The target is a bacterial metalloprotease of the matrixin family, possibly a single domain of a larger protein. Its site spans the active-site cleft and an adjoining aromatic patch.

Target sequence: DKNQATIYIATRDSELVSAYKQAISNWNATGAFVLQTTDNPNADIIAKDYSDAKTQAAGVAETERNALTNRISKVTVKLNTFYLKNKQFGYDHTRIVNTAEHELGHALGLGHNDQQHSVMQSKGSHYGIQEVDIQTL

Starting 94-residue minibinder: MTYSVEVDEERKRIELSNDNRTFTLRFRPIEEKVPEDSIPPGLPEGAIALAYDEDGTLQLFLGGDDLPRFEVEPSDSDREELREFVEEFRESQQ

Predicted starting complex, target first:
């Protein structure tokens, strides 16, 4: 069934692990999708971190597609510690969770939504999951 | 300790200073598209961030919705002193 996926948390940064776990819990609490955490690295979603000062992305979702069917086979979501762990940018736990929820939203197939209060707004990381995000699934 | 960042876009100069030191540095704006399926970082309006990238290039970030970024190039003679300045600046923001 397309309303569930496995997810492997591949970061060892304790704050990012906490943020990913909270984001997974928050998506699961919606009732619209089930994210099943696994210790198996061959999961549908890989949740990791990276550090890259040359990109203007605090988080990103990268989709792999089956070349024959063009269907999504795996998604890697990444949180950029260059920004998220740099106190000058002012990321608190809530904003990091919002960023993780946003990237997981991309993994679930959601695009950006700047028309409403939404976790999928394209800037700011000010909102967590909202009713509109659930309805769009 | 008081820190100041002044940007002169016409002359392509940034002045970084505190009570003890002033650097006048050339800069290049960074133009970069936001990757698909991503979210850019945010920095509050009026805030300033200074950070070295992986190549050792100093980046300056100005707060706001657009988050303007600048690569700041020190002279060879200023490089070590500027690194000390940036570390002092970062500690002052905590």
């Amino acid at each position: 069934d397309k309303n569930q996926a496995t997810i492997y948390i591949a970061t060892r940064d304790s704050e990012l692990v906490s943020a990913y776990k909270q984001a997974i819990s928050n998506w699961n609490a919606t009732g619209a999708f089930v994210l099943q955490t696994t210790d198996n690295p061959n999961a549908d979603i890989i949740a990791k971190d990276y550090s890259d000062a040359k990109t203007q992305a605090a988080g990103v979702a990268e989709t792999e597609r089956n070349a024959l069917t063009n269907r999504i086979s795996k998604v890697t979501v990444k949180l950029n510690t260059f920004y998220l762990k740099n106190k000058q940018f002012g990321y608190d736990h809530t904003r990091i969770v919002n960023t993780a929820e946003h990237e997981l939203g991309h993994a679930l197939g959601l695009g950006h939504n700047d028309q409403q209060h939404s976790v999928m707004q394209s800037k700011g990381s000010h909102y967590g999951i909202q009713e509109v995000d659930i309805q769009t699934l | 300790m008081t820190y100041s960042v002044e940007v002169d876009e016409e002359r392509k100069r940034i002045e970084l200073s505190n009570d003890n030191r002033t650097f006048t540095l050339r800069f290049r704006p960074i133009e970069e598209k936001v990757p698909e399926d991503s979210i850019p970082p945010g920095l509050p309006e009026g805030a300033i961030a200074l950070a070295y990238d992986e190549d050792g290039t100093l980046q300056l970030f100005l707060g706001g919705d657009d988050l303007p970024r600048f690569e700041v190039e020190p002279s060879d003679s200023d490089r070590e002193e500027l690194r000390e300045f940036v570390e002092e600046f970062r500690e002052s923001q905590q």

The target's cleft is lined by strand A58–A61, loop Q121–H126 and the catalytic motif containing H102, E103, H106 and H112. Binder residues 37–41 run along it, while binder A49, A51 and F61 cover the patch formed by target F82, Y83 and F89. All structures and effects come from comparing predicted complexes, and none is measured.

Round 1 applies I39E+P41E+G42E+R90E to the starting design, and the modelled interface deteriorates. The variant has no reliable placement on the target. Binder I39 had rested against target H102, and P41 against target A58 and Y83. Burying carboxylates there may be costly, but no swap is tested separately.

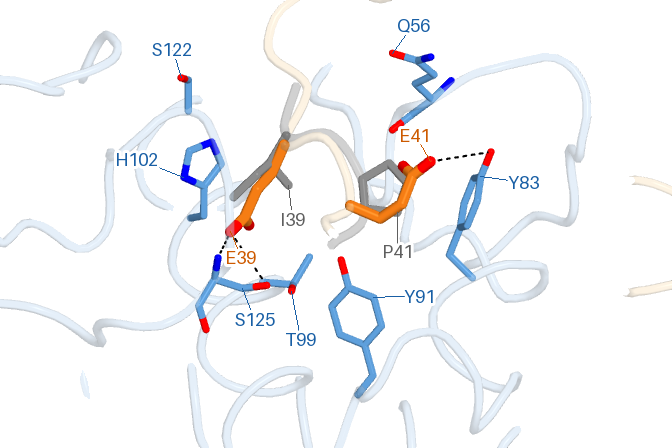
I39E and P41E near target Y83 and H102, with old side chains gray, new ones orange and target residues blue. Throughout, dashed lines are the polar contacts of just the one model drawn; the text counts only contacts that most of the models share.

In round 2, L43I weakens the modelled interaction. Both side chains touch target F89, so the contacts do not explain the loss. Branching nearer the backbone may suit this binder loop less well.

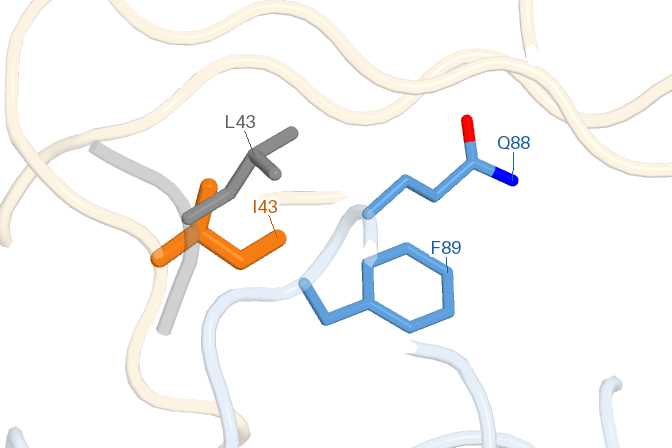
L43I beside target Q88 and F89.

R69E, in round 3, is predicted to be severely damaging. Binder R69 had hydrogen-bonded to the backbone of target A53 and T55 and lain against target Q56. Glutamate is shorter and cannot donate to backbone carbonyls, which may be why no dependable complex emerges.

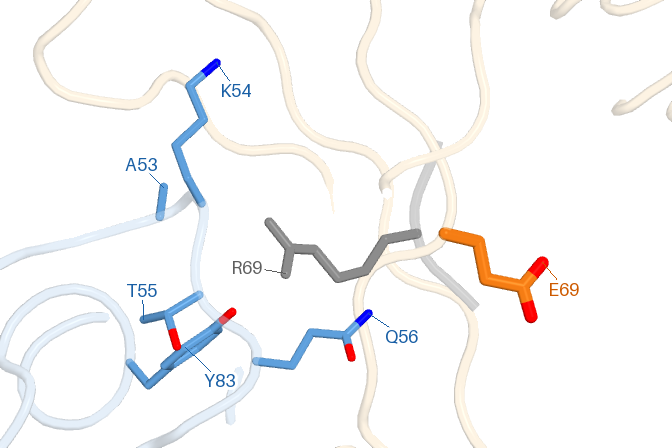
R69E with target A53–Q56.

Round 4 combines E54K+R69S, and the modelled interface deteriorates sharply. The binding mode becomes uncertain. E54K removes a like-charge pairing with target D52, but binder E54 also bonded to the target's A53 backbone, and serine probably lacks the reach of R69. Either swap could be responsible.

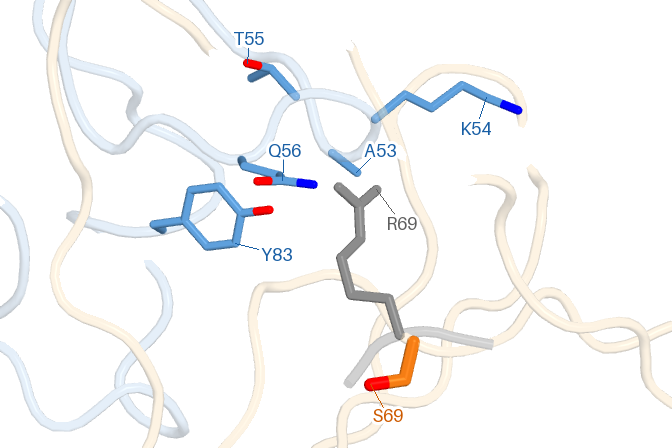
R69S with target A53–Q56.

With I39H+P41F+F61I in round 5, the modelled interaction gets weaker. No trustworthy pose results. Two rings enter the binder's cleft segment, while the F61 ring that met target F82, Y83 and F89 disappears. Crowding and lost aromatic contact are both plausible causes.

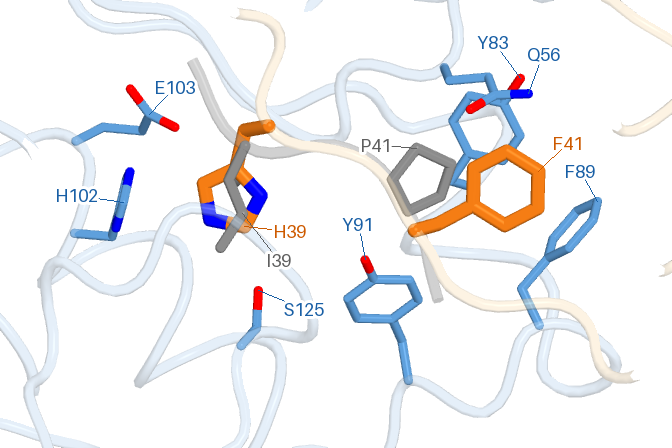
I39H and P41F near target Y83, F89 and H102.

Round 6 makes the single swap P41I, and the modelled interface improves. Proline sat against target Q56–A58 and Y83. Isoleucine keeps A58 and Y83, reaches target F89 and Y91, and forms a backbone hydrogen bond with target Q56. The amide hydrogen that proline lacks and the extra nonpolar contact probably outweigh a lost salt bridge between binder D55 and target K54. This variant becomes the running best.

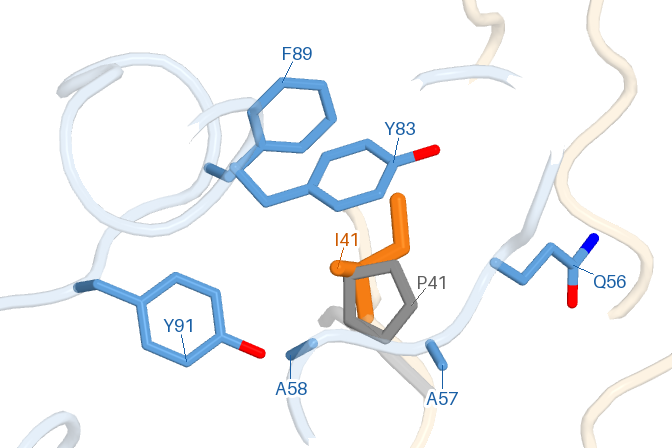
P41I among target Q56, A58, Y83, F89 and Y91.

In round 7, I41V+L43Y+E54D+R90L is predicted to be highly damaging. The model cannot place the binder with confidence. Valine shortens binder residue 41 and tyrosine enlarges residue 43, both next to target F89, whereas binder E54 and R90 had only grazed the target. Disturbed packing around F89 is one possible reason.

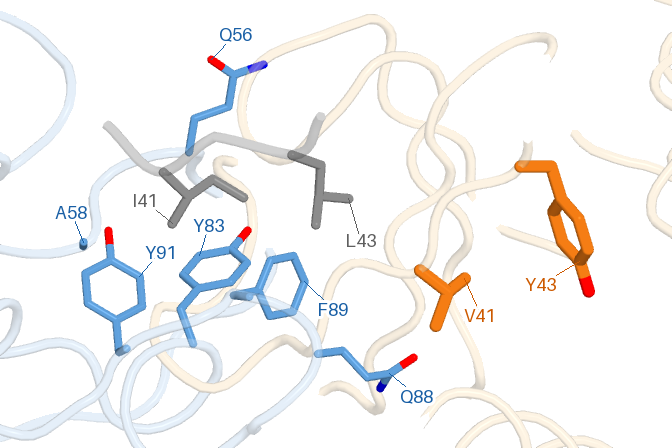
I41V and L43Y, laid onto the earlier design's pose, near target Y83, F89 and Y91.

Round 8 tests I39H alone, and the modelled interaction becomes much weaker. Histidine retains the backbone bonds to target A58 and G59, newly touches target T99, and hydrogen-bonds to target S125 and the S122 backbone. These apparent gains leave the decline unexplained, though burying a polar ring may carry a cost.

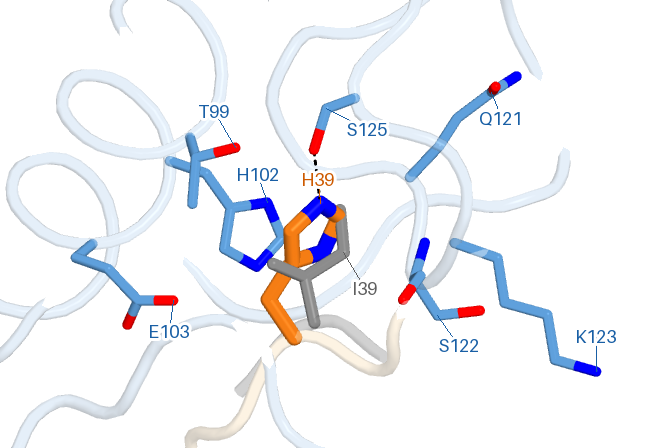
I39H among target T99, H102, S122 and S125.

I39H+R90V, in round 9, makes the modelled interface deteriorate. Binder H39 again meets target T99 and H102, now bonding to the target's S125 backbone. The loss is smaller than with I39H alone, hinting that R90V helps, although valine only brushes target Q88.

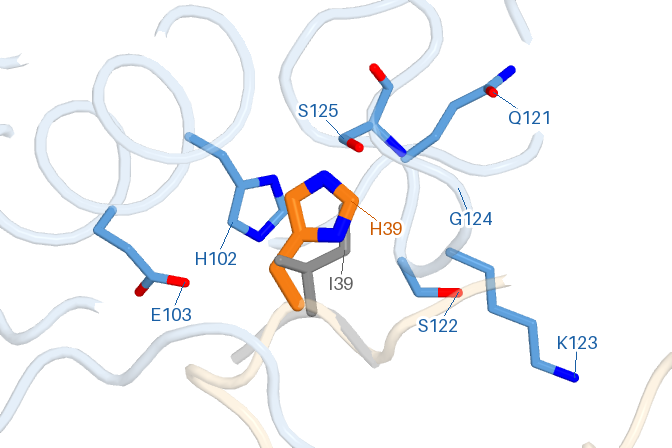
I39H with target H102, K123 and S125.

For K33M+I48T+A49L in round 10, the predicted effect is strongly damaging. The complex is no longer well defined. Binder K33 and I48 had little or no contact, but A49 sat directly against target Q88 and F89. Leucine may be too bulky there, though the other swaps cannot be excluded.

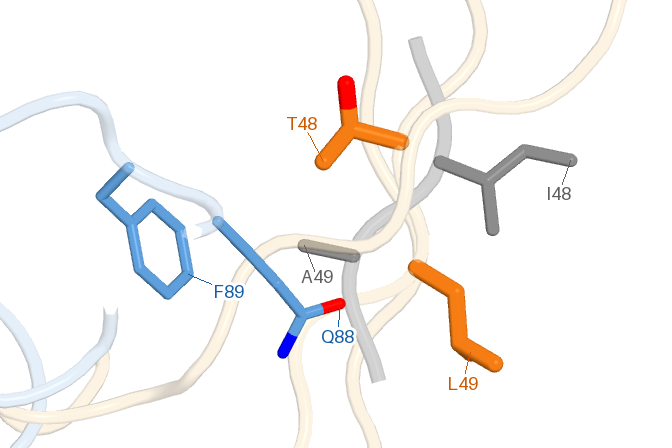
A49L and I48T, laid onto the earlier design's pose, beside target Q88 and F89.

Round 11 pairs I39H+G42E, which is predicted to be tolerated, with no clear change. Binder H39 sits much as in round 8. Where glycine merely skimmed target F89, E42 lies against target K123 and G124 and hydrogen-bonds to target H126. This added grip on the loop plausibly offsets the cost of histidine. The running best stands.

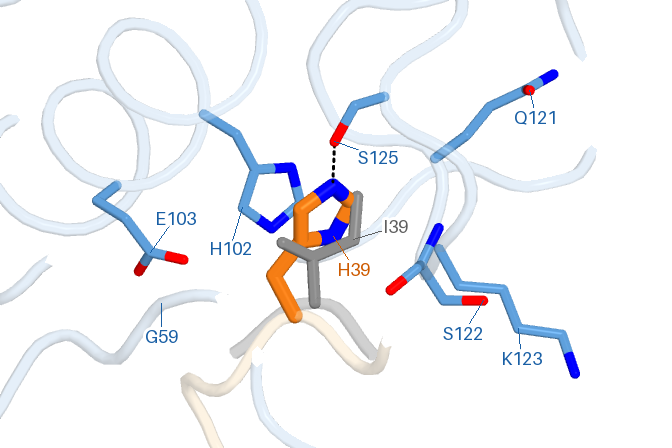
I39H with target G59, H102, S122 and S125.

In round 12, P35D leaves the modelled interaction weaker. Proline lightly touched target T55, A57 and V60, whereas aspartate just reaches target H112. Binder D37 loses contact with target H106, and I39 with target S122 and K123. In this background, removing proline may shift the cleft segment.

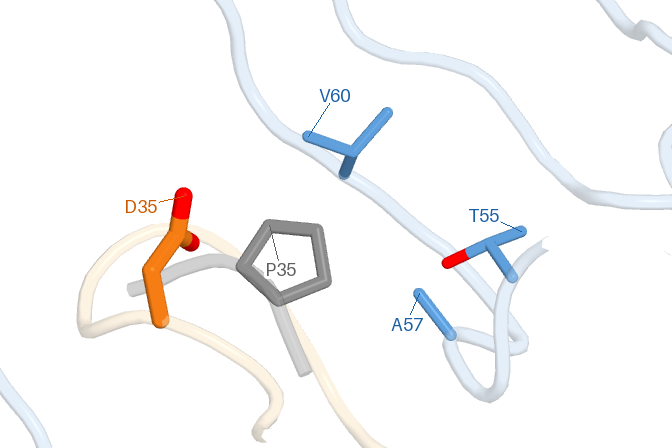
P35D near target T55, A57 and V60.

Round 13 introduces P35V+I39H+F61L, and the modelled interface deteriorates markedly. No convincing pose is found. I39H is already predicted to be costly by itself, so the roles of losing binder P35 and the F61 ring from the aromatic patch remain unresolved.

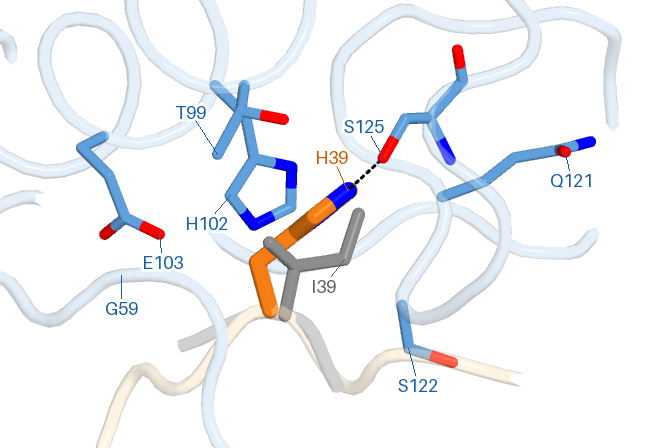
I39H with target T99, H102 and S125.

I39H+G42E+Q59H+L67V, in round 14, is predicted to be advantageous. Binder H39 and E42 keep their hydrogen bonds from round 11. Binder H59 covers target A53 and F82 as glutamine did, V67 makes a backbone bond to target Q56 where leucine had only slight contact, and the D65 backbone bonds to target K123. Comparison with round 11 points to Q59H, L67V or both. All four swaps enter the running best.

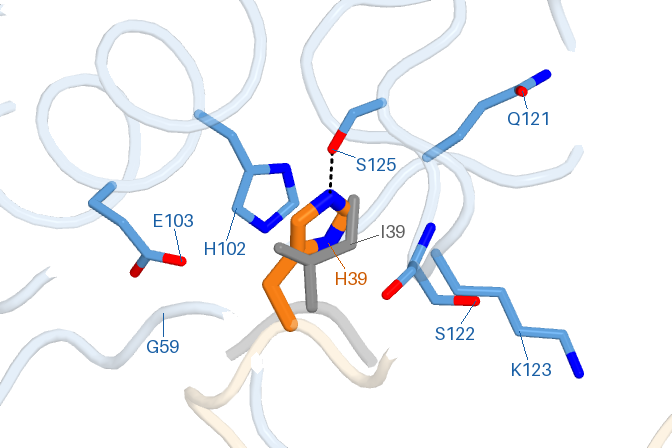
I39H with target G59, H102, K123 and S125.

With H39T+P40D in round 15, the modelled interaction gets much stronger. Threonine gives up contact with target T99, K123 and S125, keeps the backbone pairing with target A58 and G59, and gains a backbone bond to target E103. Binder P40 had simply leaned on target K123, whereas D40 touches target Q56 and pairs its backbone with target S122 and G124. The segment now bonds backbone to backbone with both walls of the cleft, a likely source of the gain. The swaps are not separated, and both are carried forward.

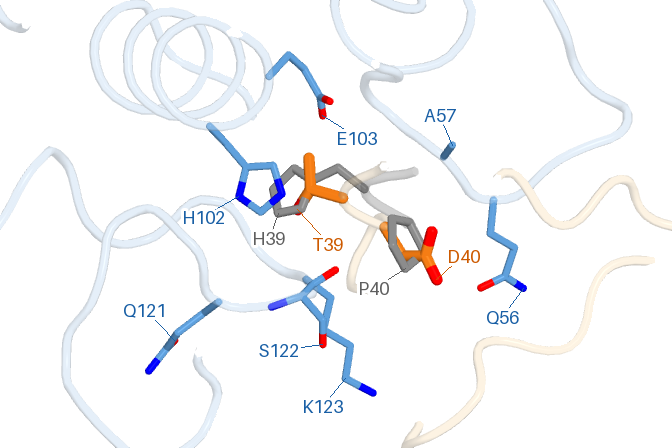
H39T and P40D among target Q56, H102, E103 and S122.

Round 16 tries I30V+E45P+R69L, and the modelled interface is essentially unchanged. Binder positions 30 and 45 make no lasting target contact. Leucine at 69 gives up arginine's bond to the target's A53 backbone and lies along target K54, T55 and Q56. Nonpolar contact can apparently substitute here, an option less available to glutamate or serine. These swaps are not retained.

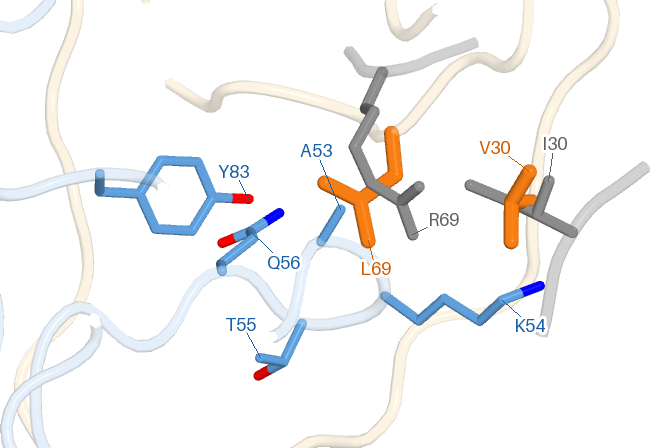
R69L and I30V with target A53–Q56.

In round 17, P35D+R69L+R90V improves the modelled interface. Binder D35 touches target V60 as proline now does, L69 again lies along target K54–Q56, and V90 settles against target Q88, which arginine only grazed. Binder I30 also gains contact with target K54. R90V would fit the hint from round 9, but no swap is isolated, and P35D alone was unfavorable earlier. All three are kept.

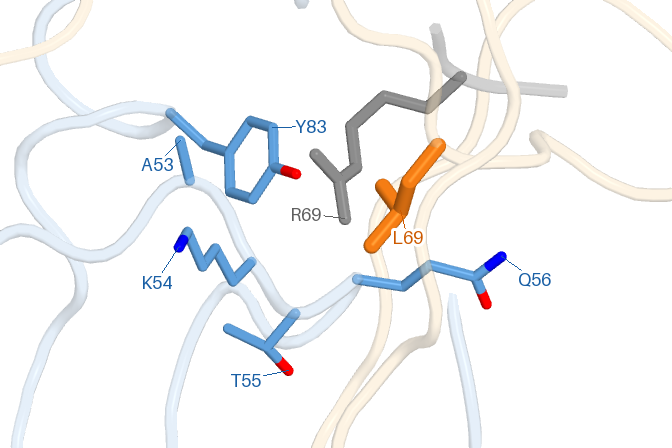
R69L with target A53–Q56.

This design is the best overall, with a confidently modelled interface predicted to be far better than the starting one. It carries P35D+I39T+P40D+P41I+G42E+Q59H+L67V+R69L+R90V.

Final sequence: MTYSVEVDEERKRIELSNDNRTFTLRFRPIEEKVDEDSTDIELPEGAIALAYDEDGTLHLFLGGDDVPLFEVEPSDSDREELREFVEEFVESQQ

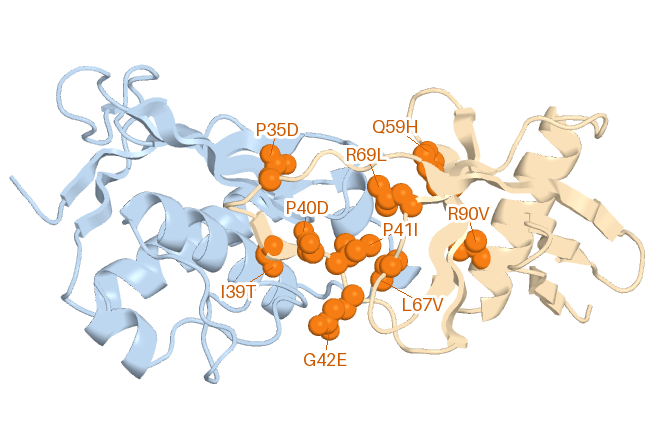
The final complex, with the target pale blue, the binder pale orange and side chains that differ from the start as orange spheres.

The predictions favor a binder whose residues 37–41 lie in the cleft and pair their backbone with target Q56, A58, G59 and A61 on one side and S122 and G124 on the other. A compact threonine at binder position 39 works together with aspartate at 40, and isoleucine at 41 offers both a backbone donor and nonpolar contact with target Y83 and F89. Glutamate at 42 reaches target H126. Over the aromatic patch, the favored designs keep binder L43, a small A49 and the F61 ring. Position 69 suits arginine or, in the later background, leucine against target K54–Q56.

The predictions argue against glutamate at binder position 69, isoleucine at 43, and histidine at 39 without supporting swaps. Acidic residues at 39 and 41, bulk at 49 and loss of the ring at 61 also look unfavorable, although these appear only in combinations.